Designing a nanobody against an ArsR-type helix-turn-helix protein

Target, an HTH arsR-type domain-containing protein from Alphaproteobacteria: MANYSASDSATLDRAFHALGDATRRGVIAQLSLGEASIAELAEPYDMALPSFLQHVRVLEKAGLVSSRKEGRVRHCRLEAARLAELKSWITQYQQAWAARLDRLDTFLNATDPKKDT

Starting nanobody: QVQLVESGGGLVQAGGSLRLSCAASGRTSDIFEMGWFRQAQGKEREFVATIKLRGGRTYYTNSVKGRFTISRDDATNTVYLQMNSLKPEDTAIYYCAAFSDYPDSGPITLDYFNYWGQGTQVTVSS

Here is the predicted structure of the unmutated complex.
């Protein structure tokens, strides 16, 4: 059982802020398919590499992306644990809303005369 | 290893021109992008212009568009910055930098180019 409640408010803020950008979501999508080098990640974007690296830095500071050297190549990878924390936060509210809809549905069905017969 | 050597800096009056050169040596086949950064006194280093070595696409920060031109000579592994219509606000130390996915040593970081020159001073007097 993973305990994601240890994330502080600032950590959660950084992570959601990082995902509020189309370029950064595109980097996440590519890394969900496997590790990639900086050059590979930057290739589909028409921007200066310094500008692209700022996006990667935002993702790294948010704990969503990390890098390591494997052999001769620096590789970026997705940090799935951080992404799971965001999913847990979202799911919490989806489940609360679903429970309210189930209660309403139960009430409406209980008042339907045709269903009692 | 990659070594970068800048030249061409100096003192020039506003409206004048300078051409900076950056010669790269060592394992230059692994470089994907080169460019120029600058740092004015008391300010953070900022990107000025970059060029992708495959395809030759160039990029500029907004304050230099139309005035500065980055180019390269593949035969000499040299990148140039032609600076025209210079303004006092362009006064800074200009650094050549290069990026490679294949860093030679040191900690891996995601927030900067991995090879840097020593810098060359550009001073634009009013």
């Amino acid at each position: 059982m993973a305990n994601y409640s240890a994330s502080d408010s600032a950590t959660l803020d950084r992570a959601f802020h990082a995902l509020g950008d189309a370029t950064r979501r595109g980097v996440i999508a590519q890394l969900s398919l496997g590790e990639a080098s900086i050059a590979e990640l930057a290739e589909p974007y028409d921007m200066a590499l310094p500008s692209f690296l700022q996006h990667v830095r935002v993702l790294e500071k948010a704990g969503l992306v990390s890098s390591r050297k494997e052999g001769r190549v620096r590789h970026c990878r997705l940090e799935a644990a951080r992404l799971a924390e965001l999913k847990s936060w979202i799911t919490q509210y989806q489940q609360a809303w679903a429970a309210r809809l189930d209660r309403l549905d139960t009430f409406l069905n209980a008042t339907d005369p045709k269903k009692d017969t | 290893q990659v070594q970068l050597v800048e030249s061409g800096g100096g003192l020039v009056q506003a409206g004048g021109s300078l051409r900076l050169s950056c010669a790269a040596s060592g394992r230059t086949s692994d470089i994907f992008e080169m460019g120029w950064f600058r740092q004015a006194q008391g300010k953070e280093r900022e990107f000025v212009a970059t060029i992708k070595l495959r395809g030759g696409r160039t990029y500029y920060t907004n304050s230099v568009k139309g005035r500065f031109t980055i180019s390269r000579d593949d035969a000499t592994n040299t990148v140039y910055l032609q600076m025209n219509s210079l303004k006092p606000e362009d006064t800074a130390i200009y650094y050549c930098a290069a990026f490679s996915d294949y860093p030679d040593s040191g900690p891996i970081t995601l927030d900067y180019f991995n090879y840097w020159g020593q810098g060359t001073q550009v001073t634009v007097s009013s």

The site spans the target's helical residues I38, A39, L49, P50 and L53, a loop carrying D46, M47 and A48, and a basic strand-and-loop stretch with K69, R72 and R74. All structures and changes in binding described here are predictions, not measurements.

Numbering is sequential along each chain, not an antibody scheme. Mutations are always in the binder. Each design is made from, and compared with, the best so far, called the parent sequence.

1. We change F to W at position 32 in CDR1 and L to H at 110 in CDR3. F32 rests on target A39, and L110 on target I38, V56, E60 and S67. Would the binder bind better or worse? Result: worse, in the prediction. W32 still meets A39, but H110 touches only target R57, and binder D101 loses its backbone hydrogen bond to target R74. A polar ring may suit leucine's partly hydrophobic seat poorly.

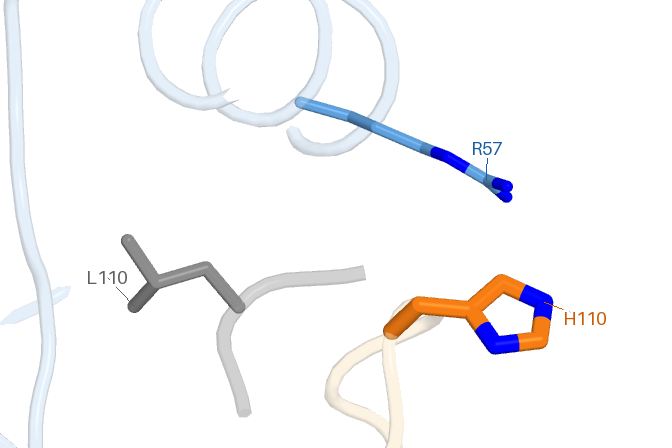
L to H at 110 near target R57, with the old binder overlaid on the new pose; old side chains are gray, new ones orange and target residues blue. Each close-up shows one of several predicted models, with close polar atoms joined by dashes; the text counts only contacts that most of the models share.

2. Next come R to L at position 57 in CDR2 and Y to V at 112 in CDR3. Binder R57 forms a salt bridge with target D46, while Y112 grazes target L53. Is predicted binding lower or higher? Result: lower. V112 still grazes L53, but L57 has no lasting partner. Losing the charge pair is the likelier cost.

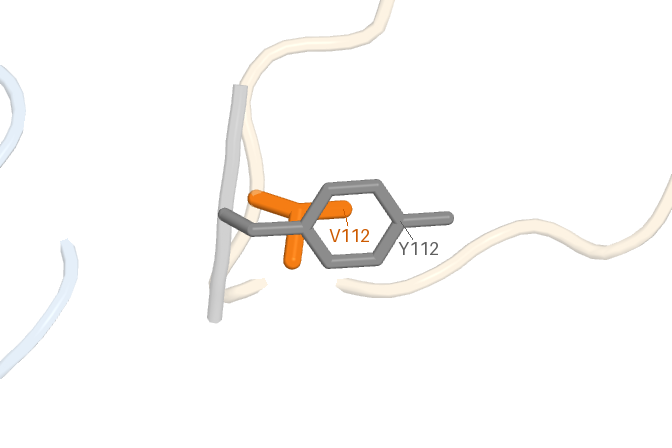
Y to V at 112, with no target residue near enough to draw.

3. In CDR1, we change D to P at position 30 and F to L at 32. D30 makes no stable contact, and F32 lies against target A39. True or false: this design is predicted to bind less tightly than the parent sequence. Result: true, by a wide margin. No reliable binding arrangement emerges. Proline may distort the loop, or leucine may fill the ring's space poorly.

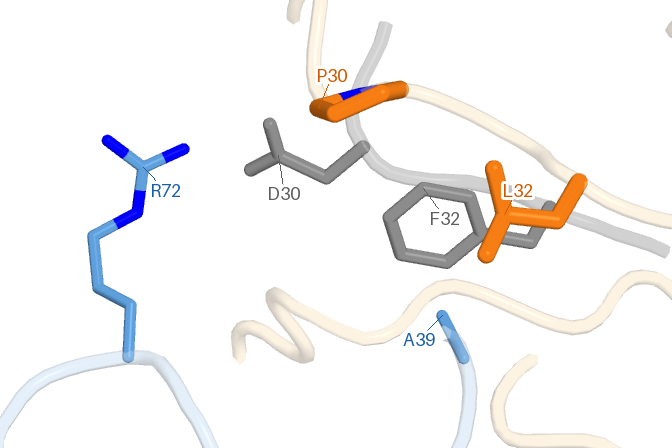
F to L at 32 and D to P at 30, with target A39 and R72.

4. Now take F to M at position 32 and D to V at 101 in CDR3. F32 touches target A39, while D101 hydrogen-bonds to target S37 and the backbones of I38, A39 and R74. Keep, cut or indifferent? Result: cut; predicted binding worsens sharply, and the binder cannot be placed with confidence. Aspartate suits the exposed backbone NH groups at the start of a helix, and valine's side chain cannot accept their hydrogen bonds, which probably matters here.

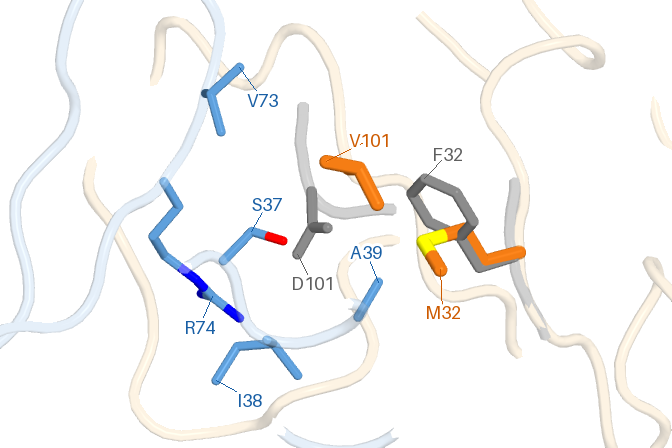
D to V at 101 and F to M at 32, overlaid on the earlier pose, with target S37, I38, A39, V73 and R74.

5. Within CDR3, we change F to Y at position 99 and P to Y at 103. F99 sits against target I38 and L49, and P103 against target R74. Is this a downgrade? Result: no, a predicted upgrade, and it becomes the parent sequence. Y99 keeps the same partners, while Y103 lies on R74 and hydrogen-bonds through its backbone to target R72. Binder D104 gains a salt bridge to R72 and binder G106 a backbone bond to target K69, though some packing by binder Y102 and L110 disappears. Removing proline frees a backbone NH, which may help the loop pair with the target.

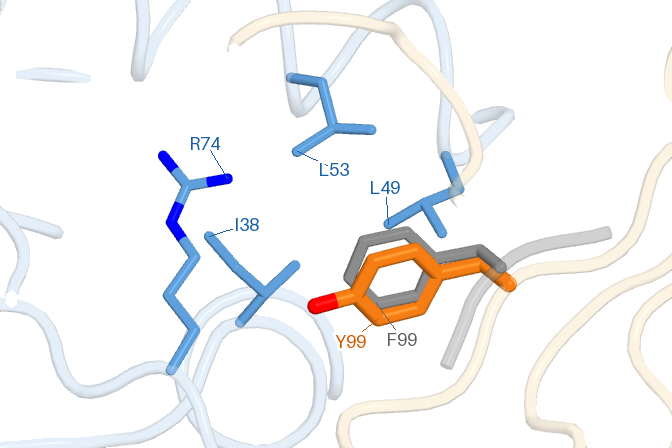
F to Y at 99, with target I38, L49, L53 and R74.

6. We try E to Y at position 33 in CDR1 and R to E at 57. E33 touches target L49 and hydrogen-bonds to its backbone, and binder R57 pairs with target D46. Would binding be better or worse? Result: far worse, by prediction, with no dependable docking. Tyrosine probably cannot reproduce glutamate's bond, and E57 would put like charges together at D46.

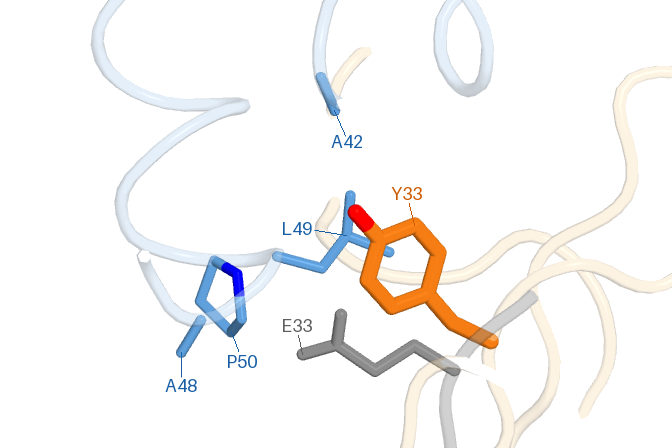
E to Y at 33, with target A42, A48, L49 and P50.

7. The mutations are F to Q at position 32 and K to T at 52 in CDR2. In the current parent sequence, F32 covers target A39, A42 and L49, and K52 hydrogen-bonds to the backbone of target M47. Is expected binding lower or higher? Result: much lower, and the model finds no convincing complex. Glutamine is polar for that hydrophobic patch, and threonine is probably too short to reach M47.

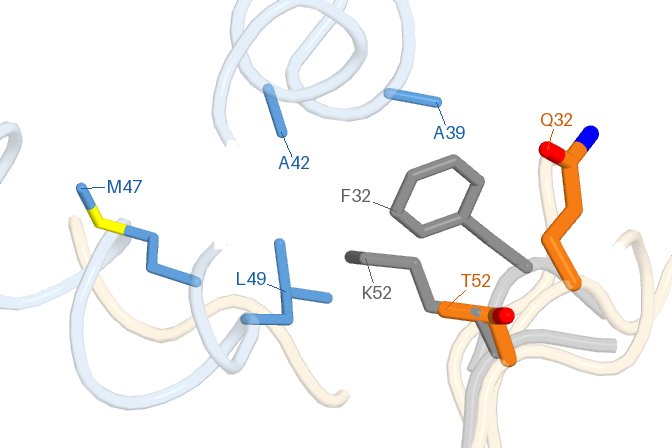
F to Q at 32 and K to T at 52, overlaid on the earlier pose, with target A39, A42, M47 and L49.

8. We change R to Y at position 27 in CDR1 and F to Y at 113 in CDR3. R27 lies near the like charge of target R72, and F113 nestles against target L49, P50 and L53. True or false: predicted binding weakens. Result: true, greatly. Y27 makes no stable contact and Y113 loses L53. Binder F47 also leaves target P50, and the salt bridge from binder D104 to R72 goes. The added hydroxyl at 113 may fit badly among these hydrophobic groups.

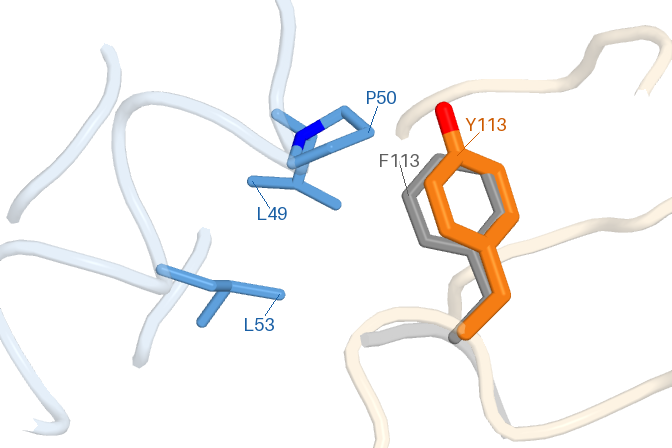
F to Y at 113, with target L49, P50 and L53.

9. In CDR3, consider G to A at position 106 and Y to K at 112. The G106 backbone bonds to target K69, and Y112 brushes target P50, L53 and Q54. Keep, cut or indifferent? Result: cut; computed binding falls steeply and the binder's placement becomes uncertain. The loop may need glycine's flexibility, or lysine may be unwelcome near this rather basic surface.

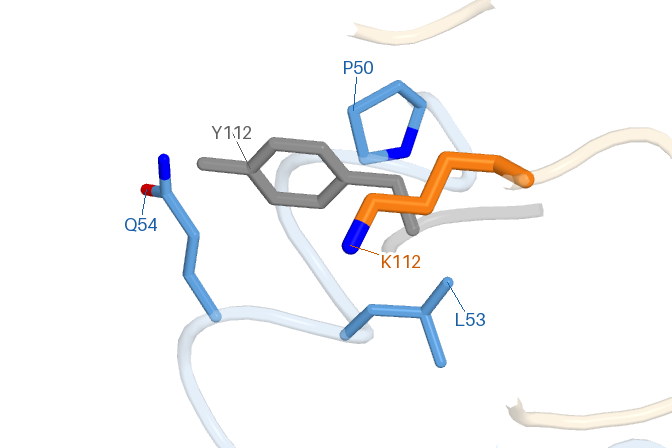
Y to K at 112, with target P50, L53 and Q54.

10. Here we have E to F at position 33 and Y to Q at 103. E33 bonds to the target L49 backbone, while Y103 lies on target R74 and bonds to R72 through its backbone. Should we call this a downgrade? Result: yes, a large predicted one, without a trustworthy complex. Phenylalanine's side chain cannot hydrogen-bond, and glutamine lacks a ring to lay against arginine. Either could be responsible.

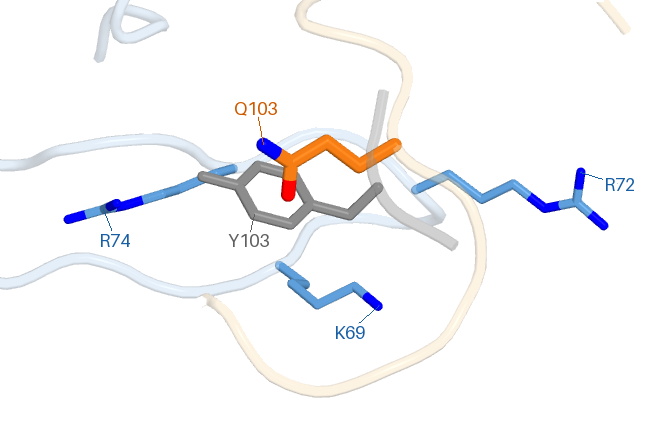
Y to Q at 103, with target K69, R72 and R74.

11. In CDR3, we change D to G at position 104 and S to D at 105. D104 has a salt bridge to target R72 and a backbone bond to target K69, which S105 only skims. Would the binder bind better or worse? Result: better, in the model, and this becomes the parent sequence. D105 takes over the salt bridge, both new residues bond to K69 through their backbones, and G104 pairs with the R72 backbone. Glycine plausibly lets the loop turn more snugly while the charge pair survives one position along.

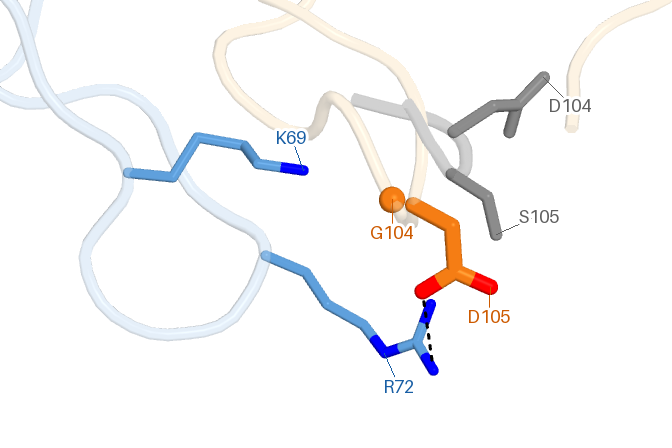
D to G at 104 and S to D at 105, with target K69 and R72.

12. Next are Y to H at position 59 in CDR2 and Y to D at 102 in CDR3. Y59 hydrogen-bonds to target D46 and lies along D46, M47 and A48, while Y102 leans on target R72. Is predicted binding lower or higher? Result: lower. H59 keeps tyrosine's contacts and D102 adds a salt bridge to R72, but binder G104 and D105 lose backbone bonds to R72 and K69, respectively. The extra charge pair may come at the expense of the loop's fit.

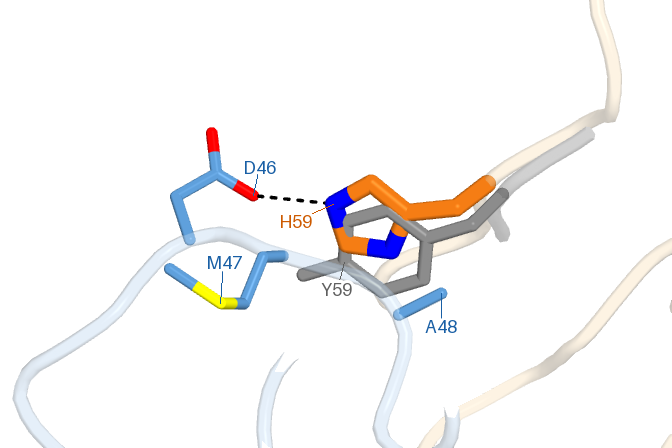
Y to H at 59, with target D46, M47 and A48.

13. We change E to Y at position 33 and Y to F at 59. E33 hydrogen-bonds to the target L49 backbone, and Y59 to target D46. True or false: this design is expected to bind less tightly. Result: true, far less, with no well-defined docking. F59 lacks the hydroxyl for D46, though Y33 also appears in design 6 and could account for the drop alone.

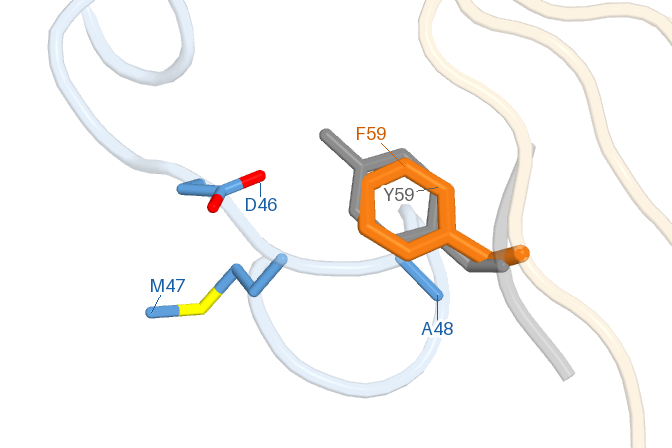
Y to F at 59, with target D46, M47 and A48.

14. Take F to R at position 32 and D to E at 105. F32 spans target A39, A42 and L49, and D105 engages target K69 and R72. Keep, cut or indifferent? Result: cut; predicted binding is much weaker. E105 preserves the backbone bond and salt bridge, but R32 reaches only A39, and binder D101 loses packing on target I38 and a bond to A39. Placing a charge on the hydrophobic patch looks the likelier cause.

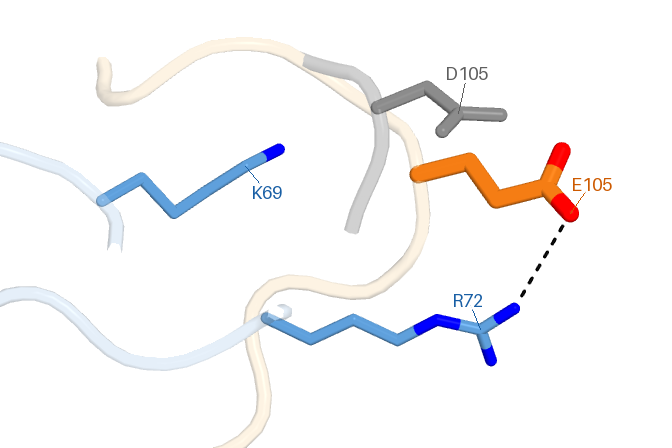
D to E at 105, with target K69 and R72.

15. We try Y to L at position 59 and Y to E at 103. Y59 lines target D46, M47 and A48, while Y103 now hydrogen-bonds to target R74 as well as R72. Is this a downgrade? Result: yes, a severe one by prediction, and no credible complex forms. Leucine cannot bond to D46, and glutamate's charge may not replace a ring lying on R74.

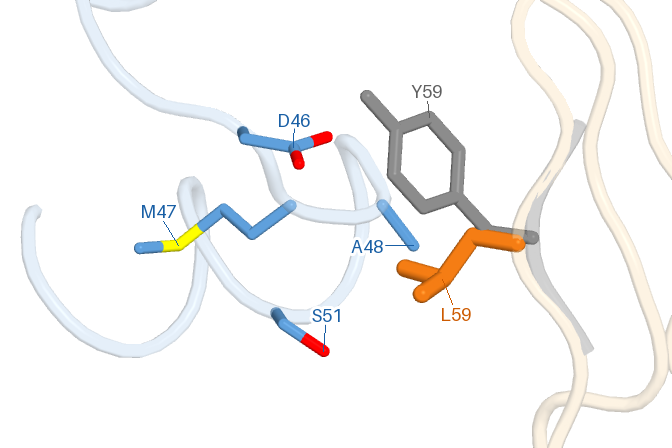
Y to L at 59, overlaid on the earlier pose, with target D46 to A48 and S51.

16. We change Y back to F at position 99, and Y to K at 102. Y99 contacts target I38 and L49, and Y102 contacts target R72. Would binding be better or worse? Result: much worse, as modelled. F99 keeps both partners, but K102 only grazes target R72 and V73, and binder F32 loses target A42 and L49. Repulsion between lysine and R72 is plausible, though the missing hydroxyl at 99 may also count.

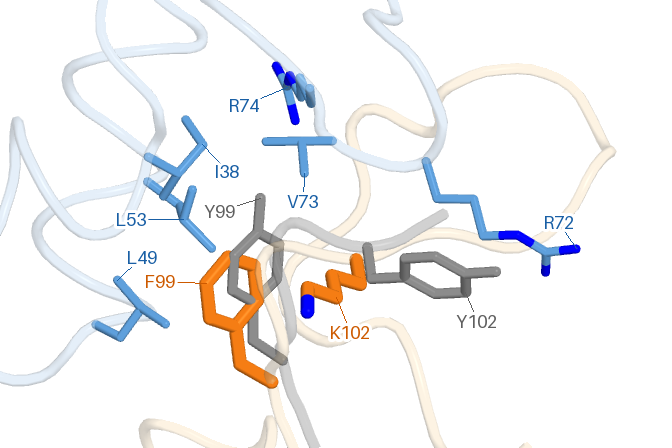
Y to F at 99 and Y to K at 102, with target I38, L49, L53 and R72 to R74.

17. Consider Y to R at position 59 and Y to H at 99. Y59 lies along target D46 to A48, and Y99 against target I38 and L49. Is computed binding lower or higher? Result: far lower, with the binder's position unresolved. Arginine could in principle pair with D46 but may not mimic the ring's packing, and histidine is smaller and more polar for the hydrophobic contact at 99.

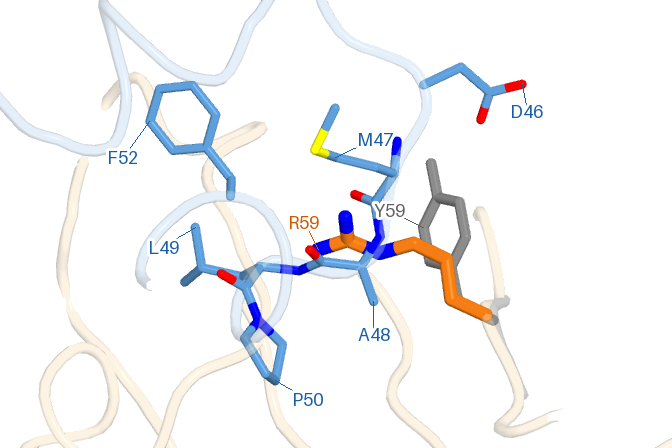
Y to R at 59, overlaid on the earlier pose, with target D46 to P50 and F52.

18. We change E to F at position 33 and Y to D at 103. E33 bonds to the target L49 backbone, and Y103 engages target R72 and R74. True or false: predicted binding is weaker. Result: true, much weaker. F33 touches target A39 and L49 without the hydrogen bond, and D103 forms a salt bridge with R72 but leaves R74. The binder shifts, with its F32 losing target A42 and L49 and its F37 losing target P50. The new contacts apparently do not repay that disruption.

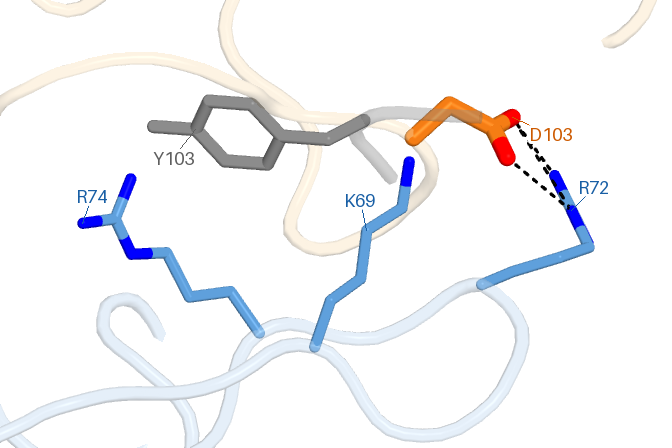
Y to D at 103, with target K69, R72 and R74.

The best overall is design 11, predicted to bind far better than the start, with a confidently modelled interface. It carries F to Y at 99, P to Y at 103, D to G at 104 and S to D at 105.

Final sequence: QVQLVESGGGLVQAGGSLRLSCAASGRTSDIFEMGWFRQAQGKEREFVATIKLRGGRTYYTNSVKGRFTISRDDATNTVYLQMNSLKPEDTAIYYCAAYSDYYGDGPITLDYFNYWGQGTQVTVSS

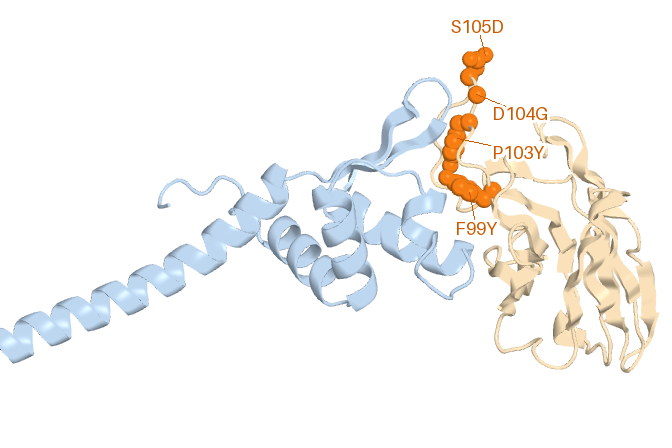
The final complex, with the target pale blue, the binder pale orange and the mutated side chains as orange spheres.

What does this target want? Mutations come in pairs throughout, so preferences at single positions are inferences. The predictions favor aromatic side chains on the hydrophobic helical surface: binder F32 over target A39, A42 and L49, binder Y99 against I38 and L49, and binder F113 against L49, P50 and L53, with framework F37 and F47 on P50. Around these, they favor well-placed polar groups: binder E33 at the target L49 backbone, binder D101 at S37 to A39, and binder R57 and Y59 at D46.

Along target K69, R72 and R74, the predictions favor a CDR3 that pairs through its backbone, with tyrosines at 102 and 103, glycines at 104 and 106, and aspartate at 105. They argue against rings at 33, replacing F32 or Y59, lysine beside target R72, and trading the loop's tyrosines for acids, even when that creates a salt bridge.